Side-chain swaps in a nanobody modelled against a Citrobacter rodentium prophage protein

The surface covered by the nanobody (VHH) was mostly helical and had two parts: the N-terminal end of the target, a prophage protein from Citrobacter rodentium, and a helix further along its chain. All structures and outcomes described here came from computation, not from experiment.

Target sequence: MITPKEAEKRTREIVAEYISVCGCENPNHIRQVLIKLISMASHAIVATNGLDQAIYALHATSDHLRKLPPLYELEITEEGHVRIIGVSRH

Starting nanobody sequence: QVQLQESGGGLVQAGGSLRLSCAASGRSVSDFPMGWYRQAPGKERELVATIFPSGSLLYADSVRGRFTIARDNAKNTVYLQMNSLNPEDTAVYYCNADDMGFGDEWGTNYWGQGTQVTVSS

Predicted complex (target, then binder):
Amino acid sequence: MITPKEAEKRTREIVAEYISVCGCENPNHIRQVLIKLISMASHAIVATNGLDQAIYALHATSDHLRKLPPLYELEITEEGHVRIIGVSRH
Amino acid sequence: QVQLQESGGGLVQAGGSLRLSCAASGRSVSDFPMGWYRQAPGKERELVATIFPSGSLLYADSVRGRFTIARDNAKNTVYLQMNSLNPEDTAVYYCNADDMGFGDEWGTNYWGQGTQVTVSS
Repeated sequence: MITPKEAEKRTREIVAEYISVCGCENPNHIRQVLIKLISMASHAIVATNGLDQAIYALHATSDHLRKLPPLYELEITEEGHVRIIGVSRH
Repeated sequence: QVQLQESGGGLVQAGGSLRLSCAASGRSVSDFPMGWYRQAPGKERELVATIFPSGSLLYADSVRGRFTIARDNAKNTVYLQMNSLNPEDTAVYYCNADDMGFGDEWGTNYWGQGTQVTVSS
């Protein structure tokens, strides 16, 4: 089983790469494509742990979000696309 | 280490009310999602109610409007007020503290020993 730190690092990289390949032109595009990601991850929890546990996980994640510092910064490319880059955390 | 001690279970007539208590030690009840699960004979344990650190609440559809979860930080205790009880609510009720593992280690669930609730017709 990988560690929580390893899982977080991997997930940060996956999210940034996913946004980069989507060709986002503004921050609202980032929000839209990430809603798809949240939906699909939630469906995987439904399939493995049931609907009640998926809803519980979303509530717990939302509650915890209030305590998190920023993990990403917004970047605009030379082509005018919008993406995110990771902020280093220790 | 979190230890959970449940109380308040028993026998009650349909339509009646009962209040379960869960006293926690080791950590504050406001540090984790805290809540109640129940297990009837031959069924899987199911979520009943949760109170989150922010104070937001989650109820199973089958108990919404009849059950209320509350937290008393001074007594380090979580309560489940159960009103309008029916025989389908008969189960062993378990208190849960869920260390979600948002930190450097994967979390663990802490469970009480369970308290029996029996609703007679």

Residues were numbered sequentially along each chain, not by an antibody scheme. At the start, the binder's P33 (CDR1), L47 (framework), T50, F52 and L58 (CDR2), and D98 and M100 (CDR3) gathered around target Y56. Binder S54 hydrogen-bonded to target D63, F102 lay further along the same helix, and W106 covered the target's N-terminus. Each candidate was made from the best design so far, called the reference, and compared with it.

The first candidate combined M to A at position 100 with D to G at position 104, both in CDR3, and predicted binding was essentially unchanged. Alanine gave up the methionine's packing against target Y56 and A60, while position 104 stayed at the fringe, near target P4. The methionine's contacts therefore seemed dispensable. The starting design remained the reference.

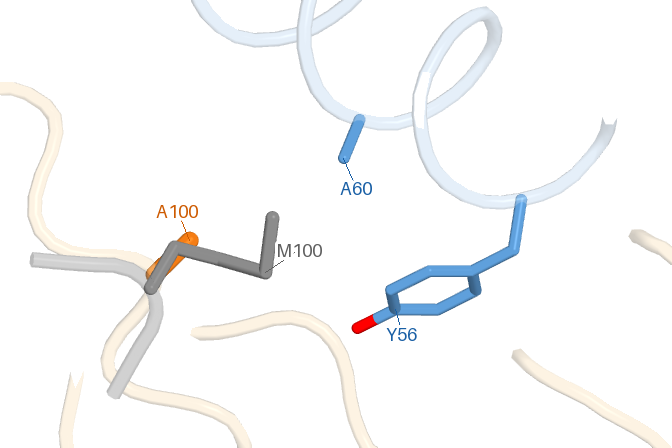
M to A at position 100 beside target Y56 and A60, with the old side chain in gray, the new one in orange and target residues in blue. Each close-up shows one of several predicted models, with close polar atoms joined by dashes; a bond that most other predictions lack is treated as absent in the text.

Two CDR2 swaps, P to V at position 53 and L to F at position 58, came out behind in the prediction. The proline had rested against target D63, and the leucine against target I55, Y56 and H59. The candidate could not be placed reliably on the target, so its contacts were unknown and neither swap could be singled out.

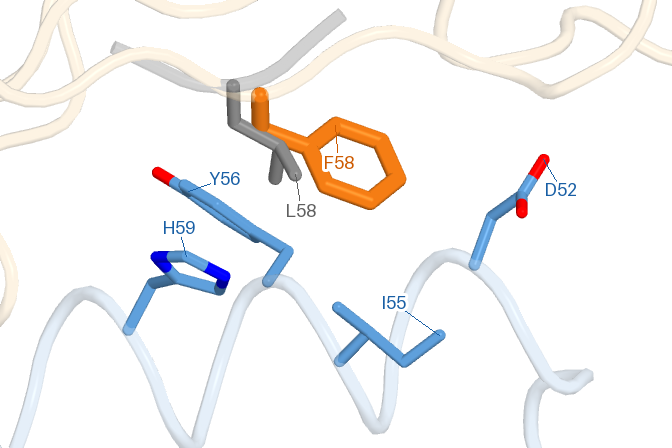
L to F at position 58, with target D52, I55, Y56 and H59.

With D to Y at position 98 and W to E at position 106, the nanobody was expected to be a weaker binder. D98 had hydrogen-bonded to target Y56, and W106 had spread over target M1, T3, P4 and A7 while bonding to the backbone of I2. No dependable binding geometry emerged, but a charged glutamate would plausibly be a poor substitute for that broad ring.

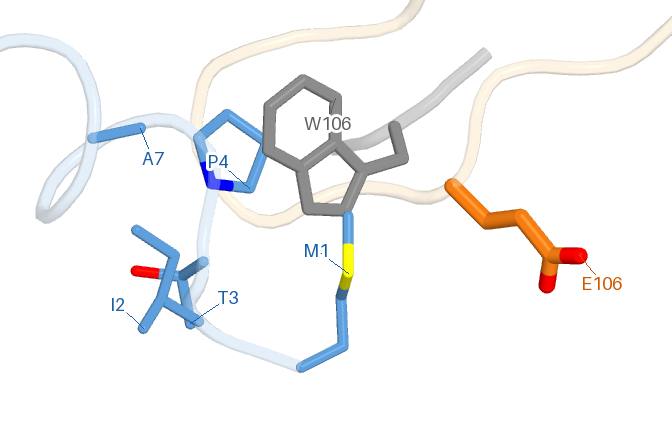
W to E at position 106, with the variant laid onto the earlier design's pose beside target M1, I2, T3, P4 and A7.

Pairing P to T at position 53 with S to L at position 54 sharply reduced predicted binding. Both original residues had met target D63, the serine through backbone and side-chain hydrogen bonds. The new arrangement was too uncertain to interpret. Replacing the conformationally restricted proline may have disturbed CDR2, although the leucine could also have contributed.

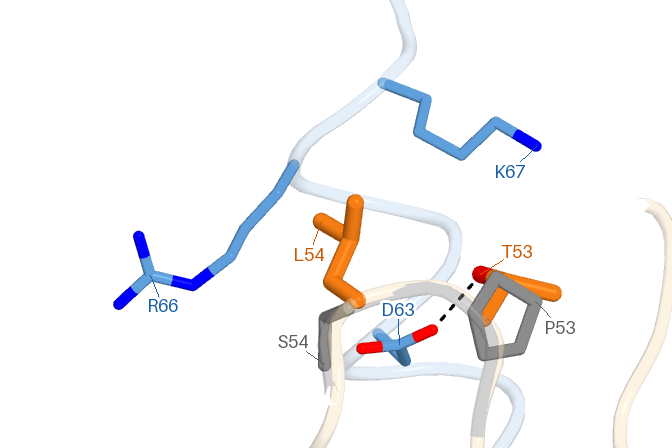
S to L at position 54 and P to T at position 53, with target D63, R66 and K67.

F to N at position 52, together with W to V at position 106, was computed to be unfavorable. Binder F52 had lain along target Y56, H59, A60 and D63, so this candidate removed an aromatic ring from each part of the site. The smaller replacements probably covered less surface, but the model gave no trustworthy placement to confirm this.

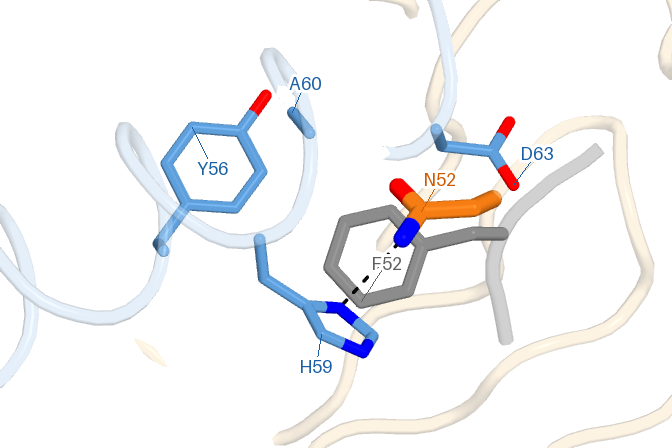
F to N at position 52, with target Y56, H59, A60 and D63.

A single CDR3 swap, D to T at position 99, improved predicted binding and became the reference. Neither residue made lasting contact with the target, so contacts did not explain the gain. An indirect effect on the loop's shape or charge was possible.

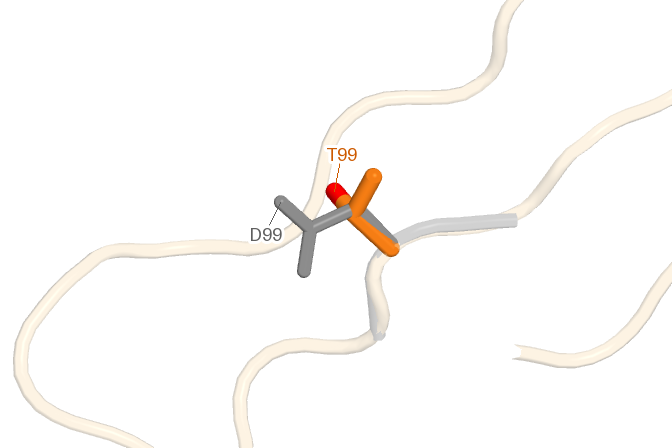
D to T at position 99, with no target residue close enough to be drawn.

The candidate carrying D to I at position 98 and M to I at position 100 fell far behind in the prediction. Both original residues had touched target Y56, and the methionine also A60. The complex could not be modelled with confidence. Isoleucine cannot supply the side-chain hydrogen bond of D98, a plausible cost, but its effect was not separated from that of the swap at position 100.

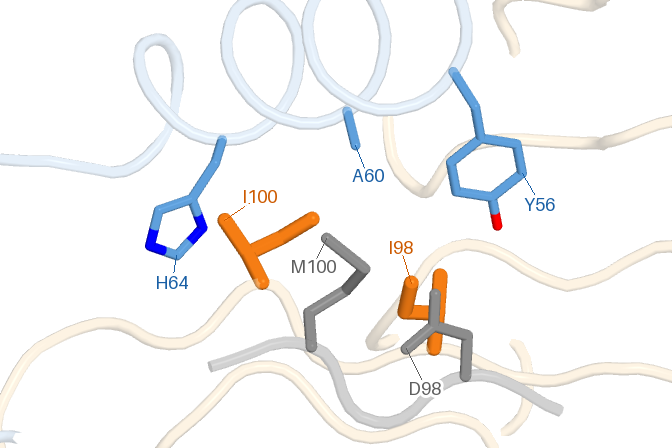
M to I at position 100 and D to I at position 98, with target Y56, A60 and H64.

P to S at position 33 and E to S at position 105 came out ahead in the prediction, and both were carried forward. Binder S33 kept the proline's packing on target Y56 and added a hydrogen bond, while position 105 still only grazed target P4. Elsewhere, binder S56 gained a hydrogen bond to target D63, and W106 lost its bond to the backbone of target I2. The new bonds may have helped, but neither swap was tested alone.

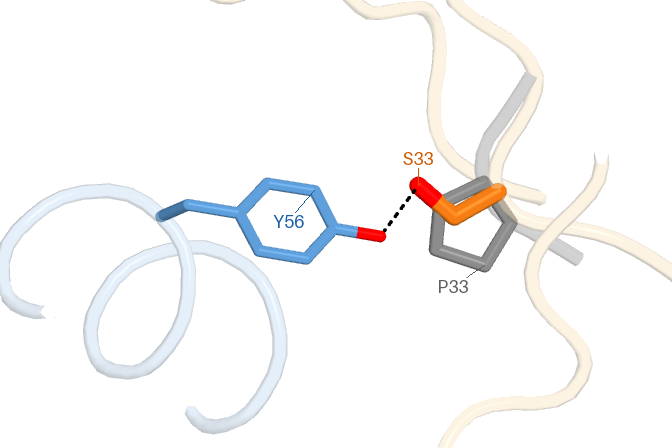
P to S at position 33, with target Y56.

Predicted binding was reduced by F to I at position 102 combined with G to D at position 103. The phenylalanine had spanned target A60, T61 and H64, whereas isoleucine reached only H64. The new aspartate sat loosely by target H64 and the like-charged E8, and binder S56 lost its bond to target D63. Poorer coverage of the helix and charge repulsion were both possible causes.

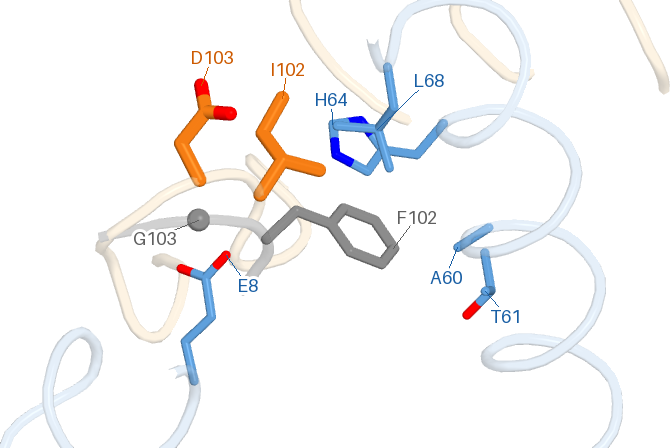
F to I at position 102 and G to D at position 103, with target E8, A60, T61, H64 and L68.

D to E at position 98 with F to L at position 102 also gave a weaker expected binder. Glutamate preserved the hydrogen bond to target Y56 and packed against it. Leucine met target H64 and L68 but left A60 and T61, and the bond from binder S56 to target D63 again disappeared. This suggested that hydrophobicity alone was not enough at position 102, though the glutamate may have shared in the loss.

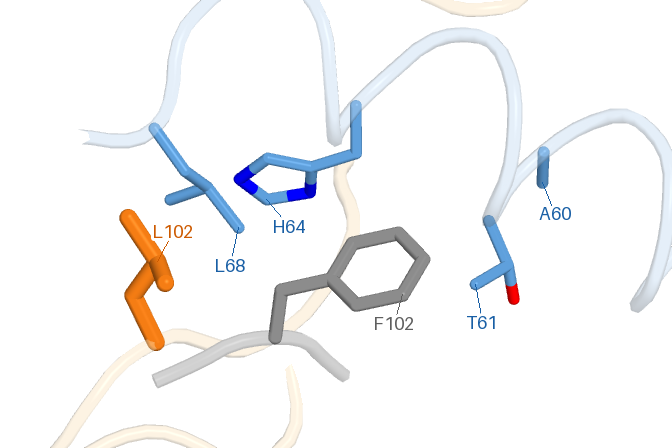
F to L at position 102, with target A60, T61, H64 and L68.

The next candidate, S to G at position 33 and S to Y at position 54, was computed to be favorable and became the reference. The tyrosine kept the backbone hydrogen bond to target D63, gave up the side-chain one, and packed against target D63, R66 and K67. Long basic side chains such as the latter two offer a good surface for an aromatic ring. The backbones of binder G55 and S56 also bonded to target D63.

In exchange, G33 only brushed target Y56, binder Y37 lost a hydrogen bond to target Q53, and binder L47 and L58 came off target Y56 and I55, respectively. The closer fit around target D63 apparently outweighed these losses, although the credit belonged to the two swaps jointly.

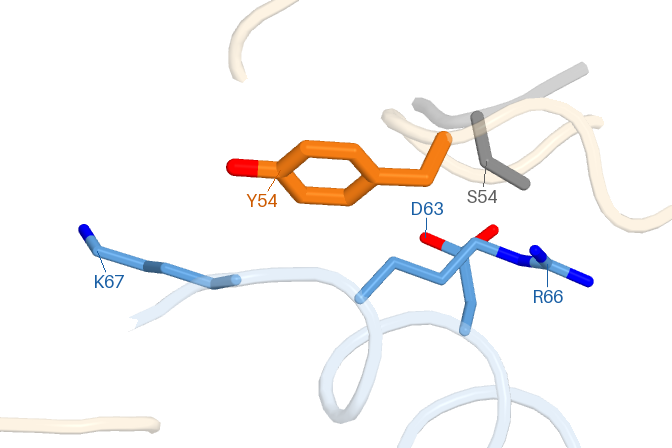
S to Y at position 54, with target D63, R66 and K67.

L to I at position 57 left predicted binding about where it was and was not kept. Either side chain made only glancing contact with target H59, consistent with a peripheral CDR2 position. Neighboring binder L58 regained its packing on target I55 without evident benefit.

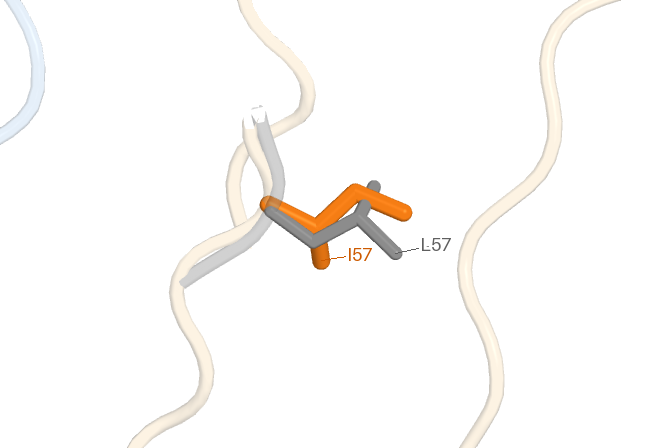
L to I at position 57, with no target residue close enough to be drawn.

M to Y at position 100 was computed to be strongly unfavorable. The methionine by now only skirted target Y56 and A60, and tyrosine found no stable contact. Binder D98 also stopped packing on target Y56, and binder D104 on target K5. Since alanine had been tolerated earlier, the likely problem was a bulky ring displacing CDR3 rather than the absence of methionine.

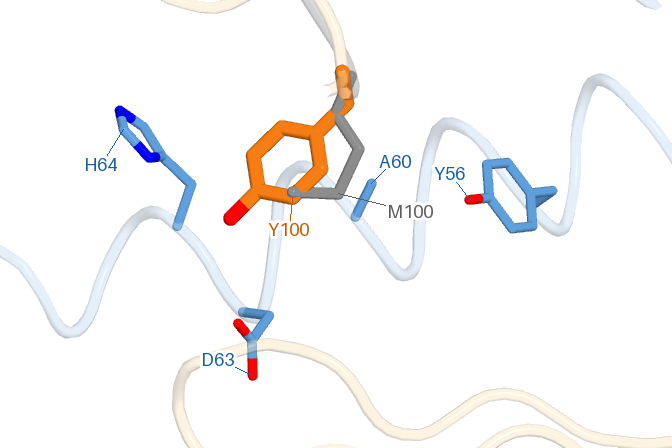
M to Y at position 100, with target Y56, A60, D63 and H64.

F to Y at position 102 came out behind in the prediction. Tyrosine hydrogen-bonded to the backbone of target A60 and stayed against H64, but no longer packed on A60 or T61. Binder Y54 gained target H64 and W106 gained target I2, while D104 lost target K5. As the only chemical difference was a hydroxyl, this spot appeared to prefer an unsubstituted, nonpolar ring even when a hydrogen bond was available.

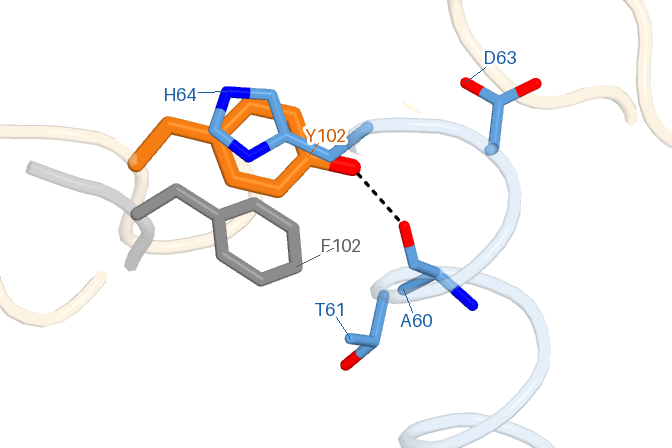
F to Y at position 102, with target A60, T61, D63 and H64.

A weaker binder was expected from F to M at position 52 plus L to F at position 58. Methionine retained target Y56, A60 and D63 but not H59. Binder F58 lay against target D52, I55 and H59 and left Y56. Binder L47 returned to target Y56 as D98 ceased packing there. Moving the ring from one position to the other seemed to fit the helix less well, though either swap could have been responsible.

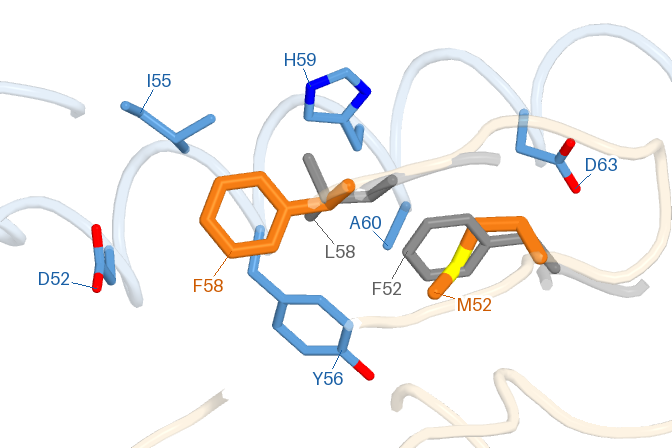
F to M at position 52 and L to F at position 58, with target D52, I55, Y56, H59, A60 and D63.

T to D at position 50 and F to Q at position 102 greatly reduced predicted binding. The aspartate still lay against target Y56, placing a charge by its ring. Glutamine abandoned target A60, T61 and H64 and only approached P4, while binder D98 and D104 lost their packing. New hydrogen bonds from binder S56 to target R66, and between the backbones of binder G103 and target K5, did not compensate, nor did Y54 reaching target H64. Both swaps plausibly put too much polarity on a packing surface.

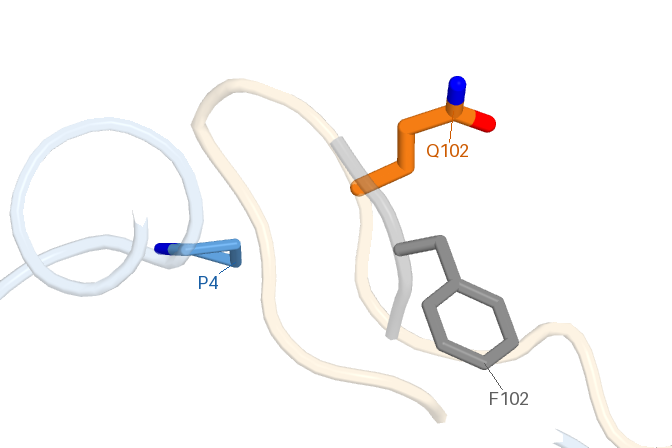
F to Q at position 102 near target P4, with the old binder laid onto the new pose.

The combination of F to I at position 52 and L to I at position 57 came out far behind in the prediction. Binder I52 kept target Y56, H59 and D63 but missed A60. Binder G55 and S56 lost their hydrogen bonds to target D63, although S56 found target H59 and L58 found target I55. Because the swap at position 57 had been neutral alone, position 52 was the probable cause, suggesting that its ring helped seat CDR2 against target D63.

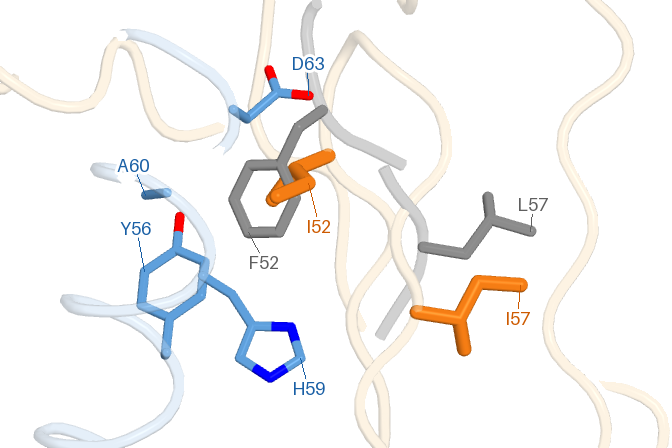
F to I at position 52 and L to I at position 57, with target Y56, H59, A60 and D63.

The best design overall differed from the start by P to G at position 33, S to Y at position 54, D to T at position 99 and E to S at position 105. It was expected to be a much stronger binder than the starting nanobody, with moderate confidence in the modelled interface.

Final nanobody sequence: QVQLQESGGGLVQAGGSLRLSCAASGRSVSDFGMGWYRQAPGKERELVATIFPYGSLLYADSVRGRFTIARDNAKNTVYLQMNSLNPEDTAVYYCNADTMGFGDSWGTNYWGQGTQVTVSS

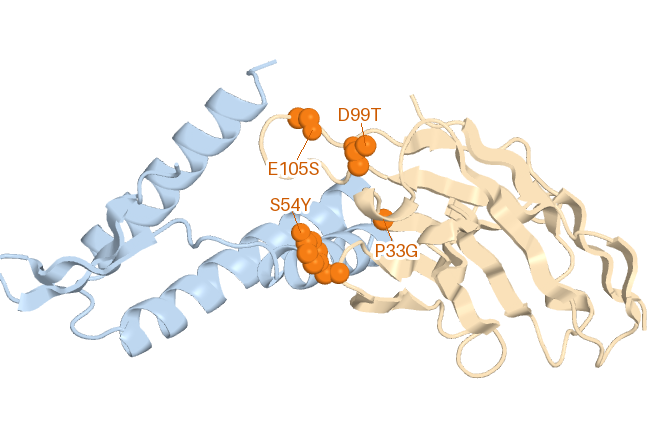
The whole final complex, with the target in pale blue, the binder in pale orange and side chains that differ from the start as orange spheres.

Taken together, the predictions favored phenylalanine at binder position 52, along target Y56, H59, A60 and D63, and at position 102, over target A60, T61 and H64. They favored a CDR2 turn in which binder Y54, G55 and S56 hydrogen-bonded to target D63, with the tyrosine resting on target R66 and K67. Target Y56 was served by packing from binder T50 and L58 and a hydrogen bond from D98, and the target's N-terminus by the broad ring of W106, although swaps at these positions were only tested in pairs. Threonine was preferred to aspartate at position 99 despite making no steady contact. The predictions argued against a bulky ring at position 100, aliphatic or polar replacements for either phenylalanine, even an added hydroxyl at position 102, and, less certainly, the loss of binder P53.